# Interface variants of a minibinder against alkylmercury lyase

The target is alkylmercury lyase from *Spirochaeta thermophila*, possibly a single domain of it.

Target sequence: MTIHFLYFEGCPHSRETREHLEEALQQLGLDPHMVKDVRIENQEQAETWRFPGSPTILVDATDLATGEVPTTVGFTCRVYHIEGKPTGVLPTRFIVERLESFLSRM

Starting binder sequence: GNMSIAELEAKFYELLDEFAKVAPPEDAEKIRKTIDKFMAAKEPQEAGFEVDTKKLSEEAENLYYEMEIVIQRIDQLKQ

Computed backbone of the complex, before any changes:
């Protein structure tokens, strides 16, 4: 299992979400080296990675947040809806729950 | 979602006007610079607002994310 953390430099929420991902891995006892950081610098790279916006966490090319392969490409900050509220930052609890779901399918 | 790019741009600036009433002027200026640069670009470009949302009131934060949703839709239509 490889985790790709996709982001662009100008997105202010990516750093905090990256910290939450690290915390989630620690809680699950997963190796932090499973994460590969991918800086998206242009539209071609965004298309190559199927990047729907910053940040995006992929688990073996599947979007962690949706459980599906991304179908949109964007070079904008991504807005998630967590418990009915918009946010640019994924909470640690949400990442843990989603990663547990992926692990249960293995 | 049948809004044109022109209609979405107009909506973005309406939201920005409301944001400017309830948020620091420097944050509104950062967002204005971002949308102006984004709309003028020949190639799709990153569209980060560079605003610390933790310091915003709840009302300002809601308008902030509404603007991010609008610019995301403009970006998708420009694909």
């Amino acid at each position: 299992m490889t985790i790709h953390f996709l982001y662009f430099e100008g997105c202010p929420h990516s750093r905090e979400t990256r910290e939450h991902l690290e915390e989630a891995l620690q809680q699950l006892g997963l190796d932090p080296h499973m994460v590969k950081d991918v800086r998206i610098e242009n539209q071609e790279q965004a298309e190559t990675w199927r990047f729907p916006g910053s940040p995006t966490i992929l688990v073996d090319a599947t979007d962690l947040a949706t459980g599906e392969v991304p179908t949109t490409v964007g070079f904008t900050c991504r807005v998630y809806h967590i418990e009915g509220k918009p946010t640019g930052v994924l909470p640690t609890r949400f990442i843990v729950e989603r990663l547990e779901s992926f692990l249960s399918r293995m | 979602g049948n809004m044109s790019i022109a209609e979405l741009e107009a909506k973005f600036y309406e939201l920005l006007d409301e944001f400017a009433k309830v948020a620091p002027p420097e944050d509104a200026e950062k967002i204005r610079k971002t949308i102006d640069k984004f709309m003028a670009a020949k190639e799709p470009q990153e569209a980060g607002f560079e605003v610390d949302t933790k310091k915003l009131s709840e009302e300002a934060e809601n308008l902030y994310y509404e603007m991010e949703i609008v610019i995301q839709r403009i970006d998708q239509l420009k694909q």

All structures and effects on binding described here come from computed models of the complex, not from measurement.

## 1. Tyr65Phe

Binder Tyr65, in helix 3, lies against target His13, Val79, Pro86, Thr87 and Gly88 and hydrogen-bonds to the Gly88 backbone. The swap to phenylalanine is predicted to destabilize the complex, so the starting design remains the running best. The ring keeps its neighbours, which points to the lost hydroxyl bond as the cost.

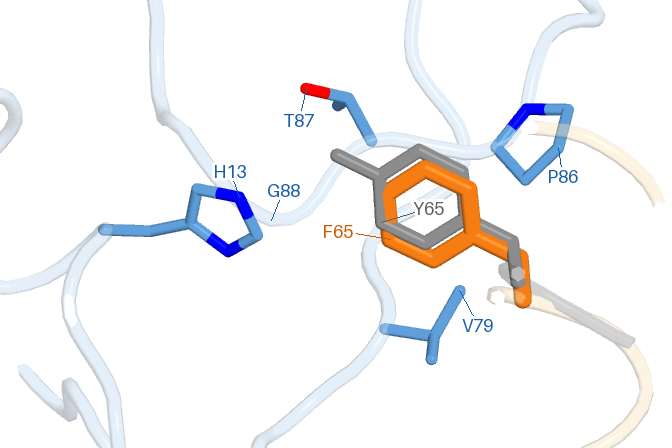
Tyr65Phe, with the old side chain gray, the new one orange, and target His13, Val79, Pro86, Thr87 and Gly88 blue. Each close-up shows one of several predicted models, with close polar atoms joined by dashes; the text follows the consensus of the predictions, so the two can differ.

## 2. Glu46Tyr/Gly48Lys/Ile71Ser

Binder loop residue Glu46 rests on target Phe8 and Phe75 and bonds to the Gly10 backbone. Binder Gly48 grazes target Phe8, Gly10 and Cys77, while Ile71, in helix 3, skims target Thr76. Predicted affinity is far lower, and the variant is dropped. It cannot be placed reliably on the target. Larger side chains may crowd the loop, but no swap is isolated.

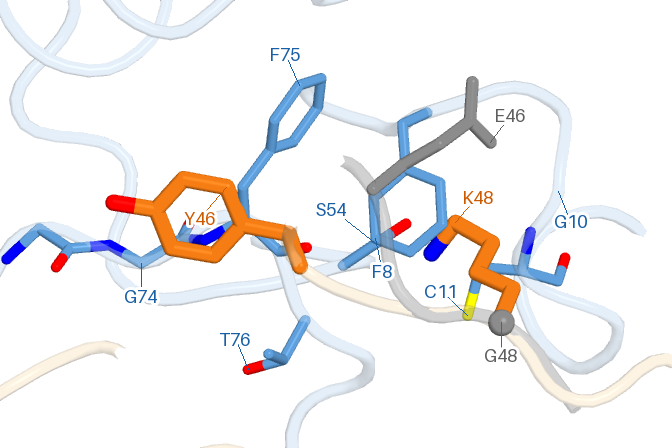
Glu46Tyr and Gly48Lys laid onto the earlier design's pose, near target Phe8, Gly10 and Phe75.

## 3. Arg73Glu

Binder Arg73, in helix 3, makes no lasting contact with the target. Reversing its charge is predicted to stabilize the complex, and Glu73 is carried forward. The glutamate has no consistent partner either, but binder Gln76 gains a hydrogen bond to the backbone of target Val73, so the benefit is probably indirect.

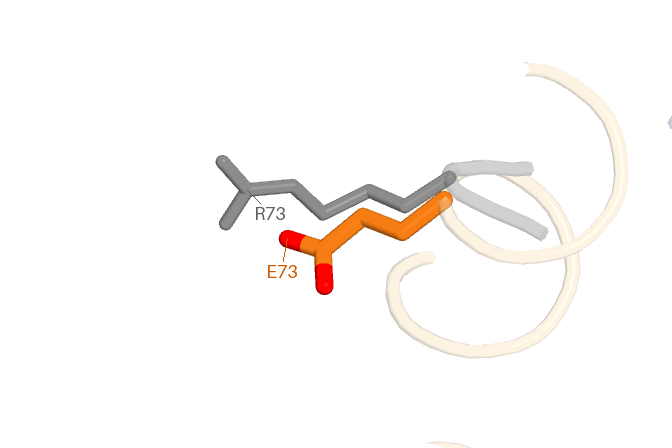
Arg73Glu, with no target residue near enough to draw.

## 4. Asp36Glu/Ile71Leu/Gln72Asn

Binder Asp36, in helix 2, does not engage the target. In helix 3, Ile71 brushes target Thr76, and binder Gln72 sits loosely along target Thr76 to Val79. Predicted affinity is higher, making this variant the running best.

Binder Leu71 now packs against target Thr76, and binder Asn72 hydrogen-bonds to that threonine and to the backbone of target Cys77. A differently branched side chain and a shorter amide plausibly fit this loop better, although their contributions cannot be separated.

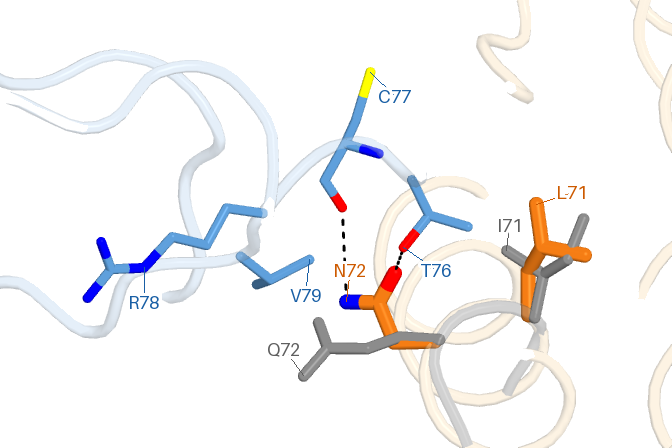
Gln72Asn and Ile71Leu beside target Thr76, Cys77, Arg78 and Val79.

## 5. Gly48Glu

This swap puts glutamate at the binder's loop glycine, which lightly touches target Phe8, Gly10 and Cys77. It is predicted to destabilize the complex greatly and is discarded. No dependable binding arrangement emerges. The likely reason is that a long, charged side chain does not fit where the loop approaches the target.

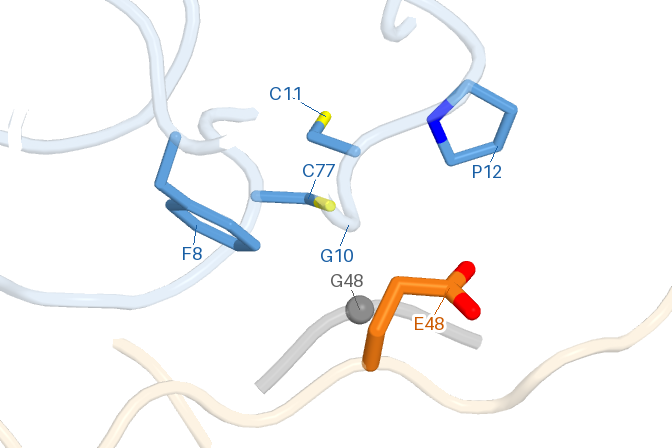
Gly48Glu with target Phe8, Gly10, Cys11, Pro12 and Cys77.

## 6. Glu68Pro/Ile69Glu/Asp75Arg

In binder helix 3, Glu68 and Ile69 lean on target Val79, and Glu68 also hydrogen-bonds to target His13. Binder Asp75 bonds to the backbone of target Phe75 and contacts Thr76. With these swaps, predicted affinity is much lower, and the running best stands. The models settle on no clear placement. Proline could disrupt the helix and arginine could forfeit the backbone bond, but neither is tested alone.

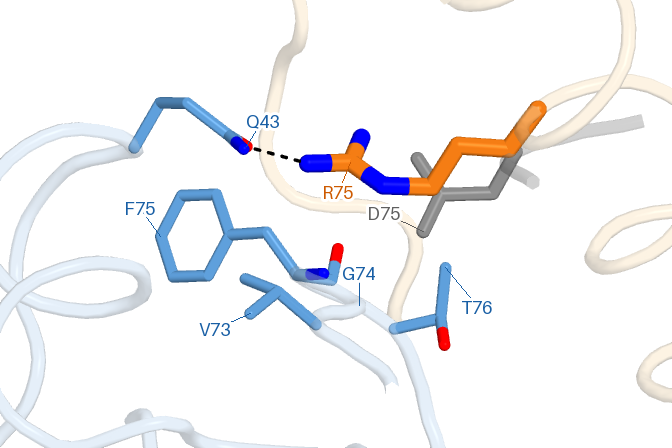
Asp75Arg with target Gln43 and Val73 to Thr76.

## 7. Phe38Ile/Ala47Glu/Glu50Lys

Binder Phe38, in helix 2, just reaches target Thr76. In the binder loop, Ala47 pairs backbone to backbone with target Phe75, and Glu50 grazes target Gly10 and Pro12. The variant has lower predicted affinity and is set aside.

The backbone pairing disappears, as do the Glu46 bond to target Gly10, the Glu68 bond to target His13 and the Leu71 packing. The loop seems to shift, and new contacts, including a salt bridge from binder Glu46 to target Arg39, apparently do not compensate.

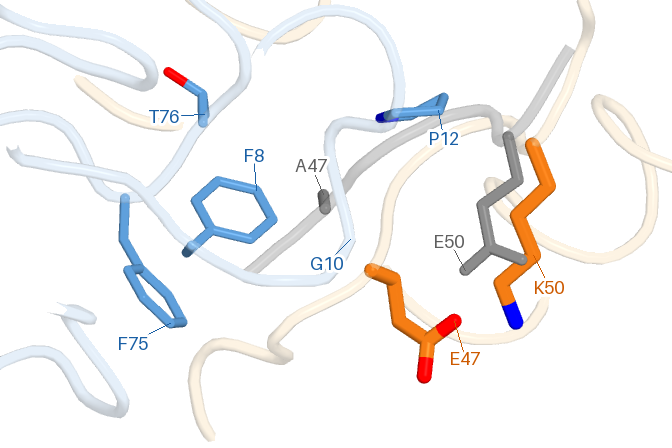
Ala47Glu and Glu50Lys near target Phe8, Gly10, Pro12 and Phe75.

## 8. Val51Ile/Lys54Asn

In the running best, binder loop residues Val51 and Lys54 make only glancing contact with target Pro12 and Glu16, respectively. The swaps are predicted to destabilize the complex and are not kept. Both contacts stay marginal. Binder Thr53 gains a hydrogen bond to target His13, while binder Glu46 and Glu68 lose theirs. Removing a positive charge near target Glu16 may also contribute.

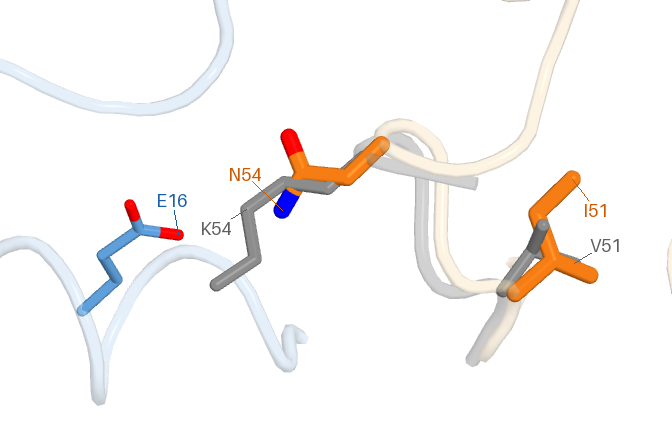
Val51Ile and Lys54Asn with target Glu16.

## 9. Glu46Pro/Asn62Asp/Ile69Glu

Binder Glu46 contacts target Phe8, Phe75 and the Gly10 backbone. In helix 3, Asn62 has no regular partner and Ile69 rests on target Val79. Predicted affinity is lower, leaving the running best unchanged.

Binder Pro46 keeps the aromatic packing without the hydrogen bond, Asp62 forms a salt bridge with target Lys85, and Glu69 bonds to target His81. However, binder Glu68 and Leu71 lose their hold on the target, suggesting that the new polar pairs come at the expense of how helix 3 sits.

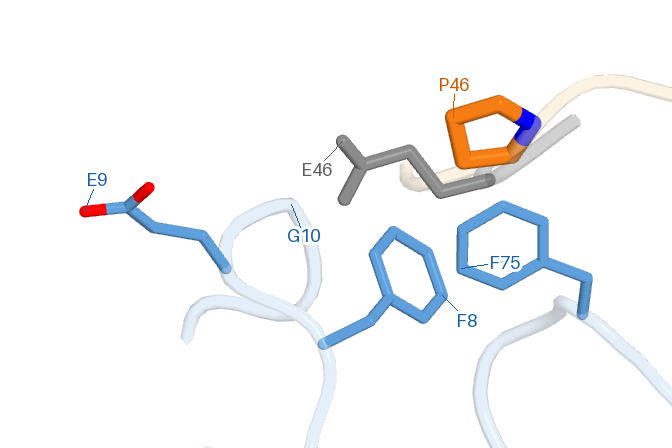
Glu46Pro with target Phe8, Glu9, Gly10 and Phe75.

## 10. Ile69Leu

Binder Ile69, lying against target Val79, is swapped for its isomer. Predicted affinity is essentially unchanged, and the running best keeps isoleucine. Leucine makes the same contact, so either aliphatic shape appears acceptable. An added bond from binder Glu46 to the backbone of target Glu9 brings no evident gain.

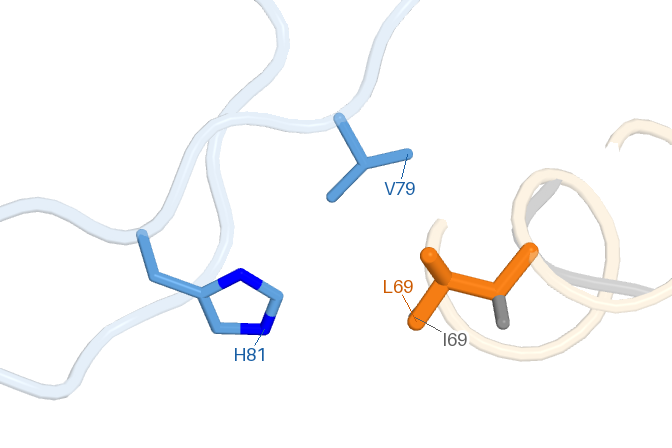
Ile69Leu beside target Val79 and His81.

## 11. Leu71Gln

Binder Leu71 packs against target Thr76. Replacing it with glutamine is predicted to destabilize the complex strongly, so leucine stays. Gln71 lets go of the target, and the binder's hydrogen bonds from Glu46, Ala47 and Glu68 vanish, although its Lys54 and Gln79 gain polar contacts. A nonpolar side chain here probably helps seat both helix and loop.

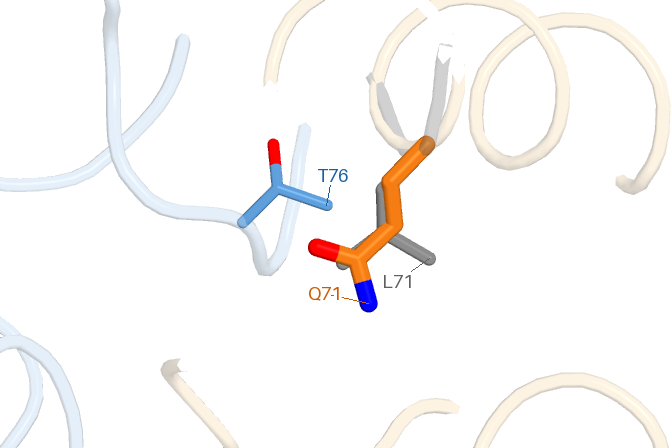
Leu71Gln beside target Thr76.

## 12. Glu46Pro/Gly48Ala/Phe49Leu

In the binder loop, Glu46 contacts target Phe8, Phe75 and Gly10, Gly48 only skims the surface, and Phe49 has no persistent target contact. The variant is predicted to stabilize the complex and becomes the running best.

Binder Pro46 retains the aromatic packing while giving up the Gly10 bond, Ala48 settles on target Phe8, and Leu49 brushes target Pro12. Binder Lys54 regains the salt bridge it made with target Glu16 in the starting design. Proline may stiffen the loop, and a methyl group may fit where glutamate did not, but the credit belongs to the set.

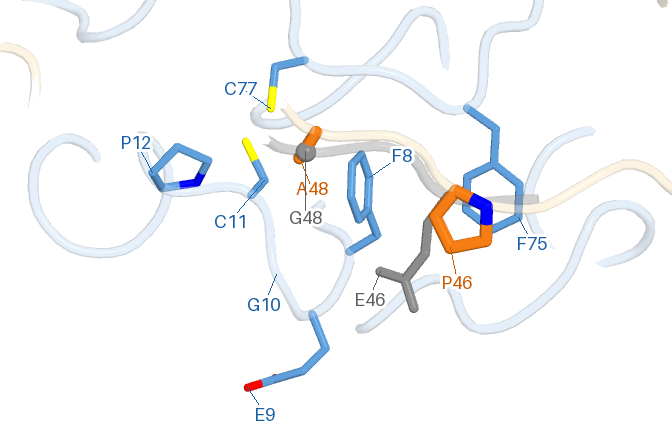
Glu46Pro and Gly48Ala near target Phe8, Gly10, Pro12 and Phe75.

## 13. Ile69Leu/Ile74Leu

In binder helix 3, Ile69 touches target Val79, whereas Ile74 has no regular target partner. Predicted affinity is higher, and both swaps are carried forward. The leucines' own contacts are unchanged, but binder Glu68 now reaches target Cys77 and binder Gln79 bonds to the backbone of target Val73. Since Ile69Leu alone was neutral, Leu74 may be adjusting the helix, though that earlier comparison involved a different loop sequence.

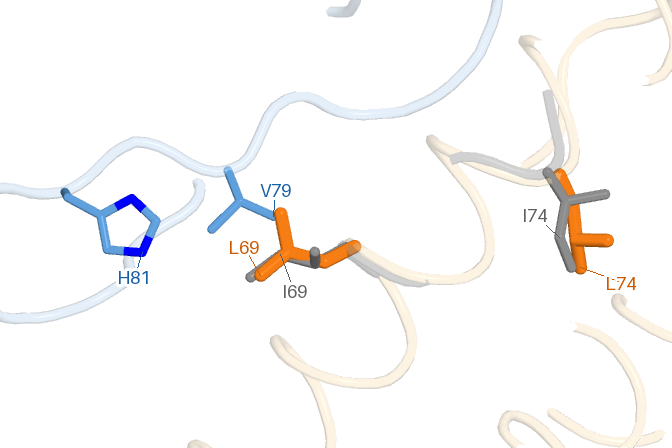
Ile69Leu and Ile74Leu with target Val79 and His81.

## 14. Leu49Ile/Glu68Tyr

Binder Leu49 grazes target Pro12, and binder Glu68 bonds to target His13 while lying against Cys77 and Val79. These swaps give far lower predicted affinity and are rejected. Ile49 stays peripheral, and Tyr68 keeps the packing but not the hydrogen bond. The binder's Lys54 salt bridge and Leu71 packing are also lost, perhaps because the bulky ring displaces the helix.

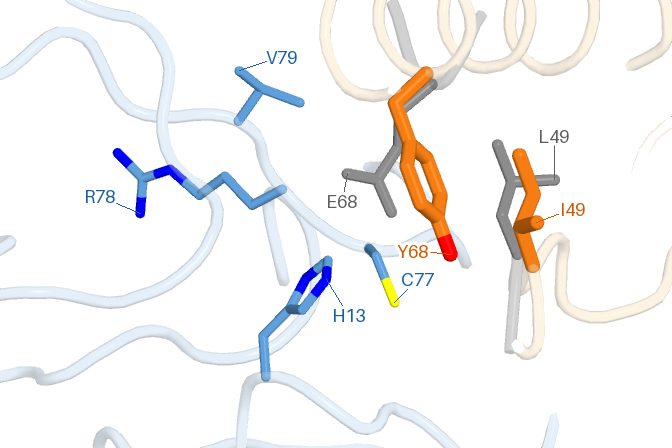
Glu68Tyr and Leu49Ile with target His13, Cys77, Arg78 and Val79.

## 15. Ala47Leu/Leu71Tyr/Gln79Tyr

Binder Ala47 and the terminal Gln79 hydrogen-bond to the backbones of target Phe75 and Val73, respectively, while binder Leu71 rests on target Thr76. A large destabilization is predicted, and the running best is retained. Tyr71 still meets the threonine, but those backbone bonds are gone, and binder Tyr64 and Glu68 lose their bonds to target His13. Added bulk probably prevents close approach, although no single swap can be blamed.

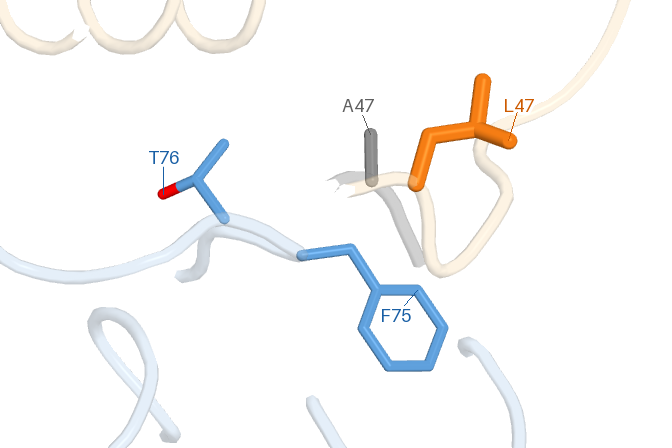
Ala47Leu beside target Phe75 and Thr76.

## 16. Asp17Glu/Tyr65Phe

Binder Asp17, in helix 1, has no lasting target contact. Binder Tyr65 covers target Val79 and Pro86 to Gly88 and bonds to the Gly88 backbone. Predicted affinity is about the same, and neither swap is adopted. Phe65 keeps the packing without the bond, and binder Glu68 loses its bond to target His13. The contacts do not explain why removing the hydroxyl is tolerated here but not in variant 1.

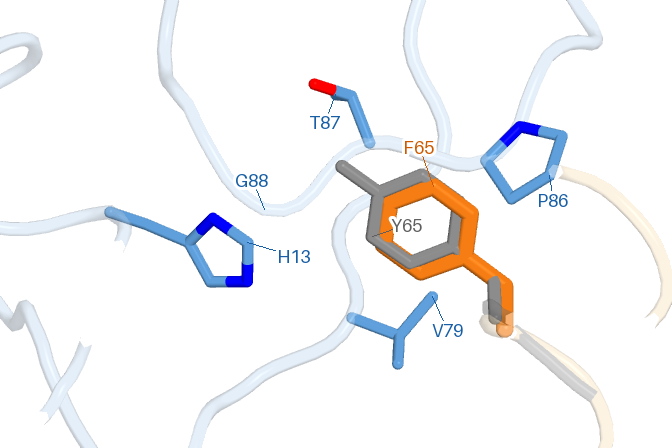
Tyr65Phe with target His13, Val79 and Pro86 to Gly88.

## Final design and interface preferences

The best design is variant 13, whose predicted affinity is far higher than that of the start and whose interface is modelled with confidence. It carries Asp36Glu/Glu46Pro/Gly48Ala/Phe49Leu/Ile69Leu/Ile71Leu/Gln72Asn/Arg73Glu/Ile74Leu.

Final binder sequence: GNMSIAELEAKFYELLDEFAKVAPPEDAEKIRKTIEKFMAAKEPQPAALEVDTKKLSEEAENLYYEMELVLNELDQLKQ

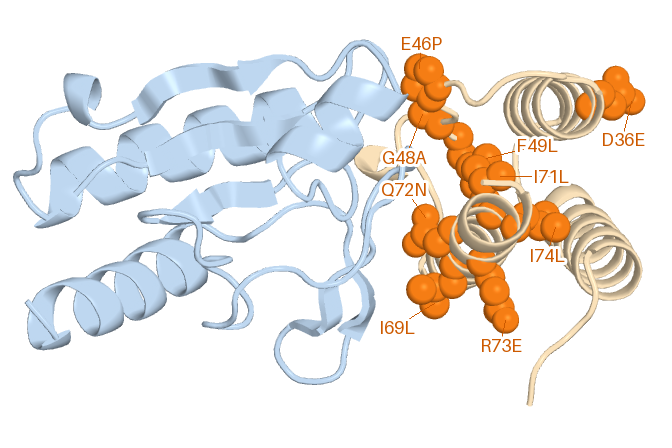
The final complex, with the target pale blue, the binder pale orange and side chains that differ from the start as orange spheres.

The predictions favor a binder whose helix 3 follows the target loop from Val73 to Val79. Polar side chains at binder Asn72, Asp75, Gln76 and Gln79 bond to that loop's backbone, while aliphatic residues at 69 and 71 cover target Val79 and Thr76. An aromatic ring at binder 65, preferably tyrosine, lies over target Pro86 to Gly88. Binder Tyr64 and Glu68 bond to target His13, and binder Lys54 pairs with target Glu16.

In the binder loop, the models prefer compact residues, Pro46, Ala47 and Ala48, against target Phe8 and Phe75, with the backbone pairing intact. The clearest things to avoid are a long, charged side chain at binder 48 and a polar one at 71. Larger residues at 47, proline or tyrosine at 68, and arginine at 75 also appear unfavorable, though only from combined swaps.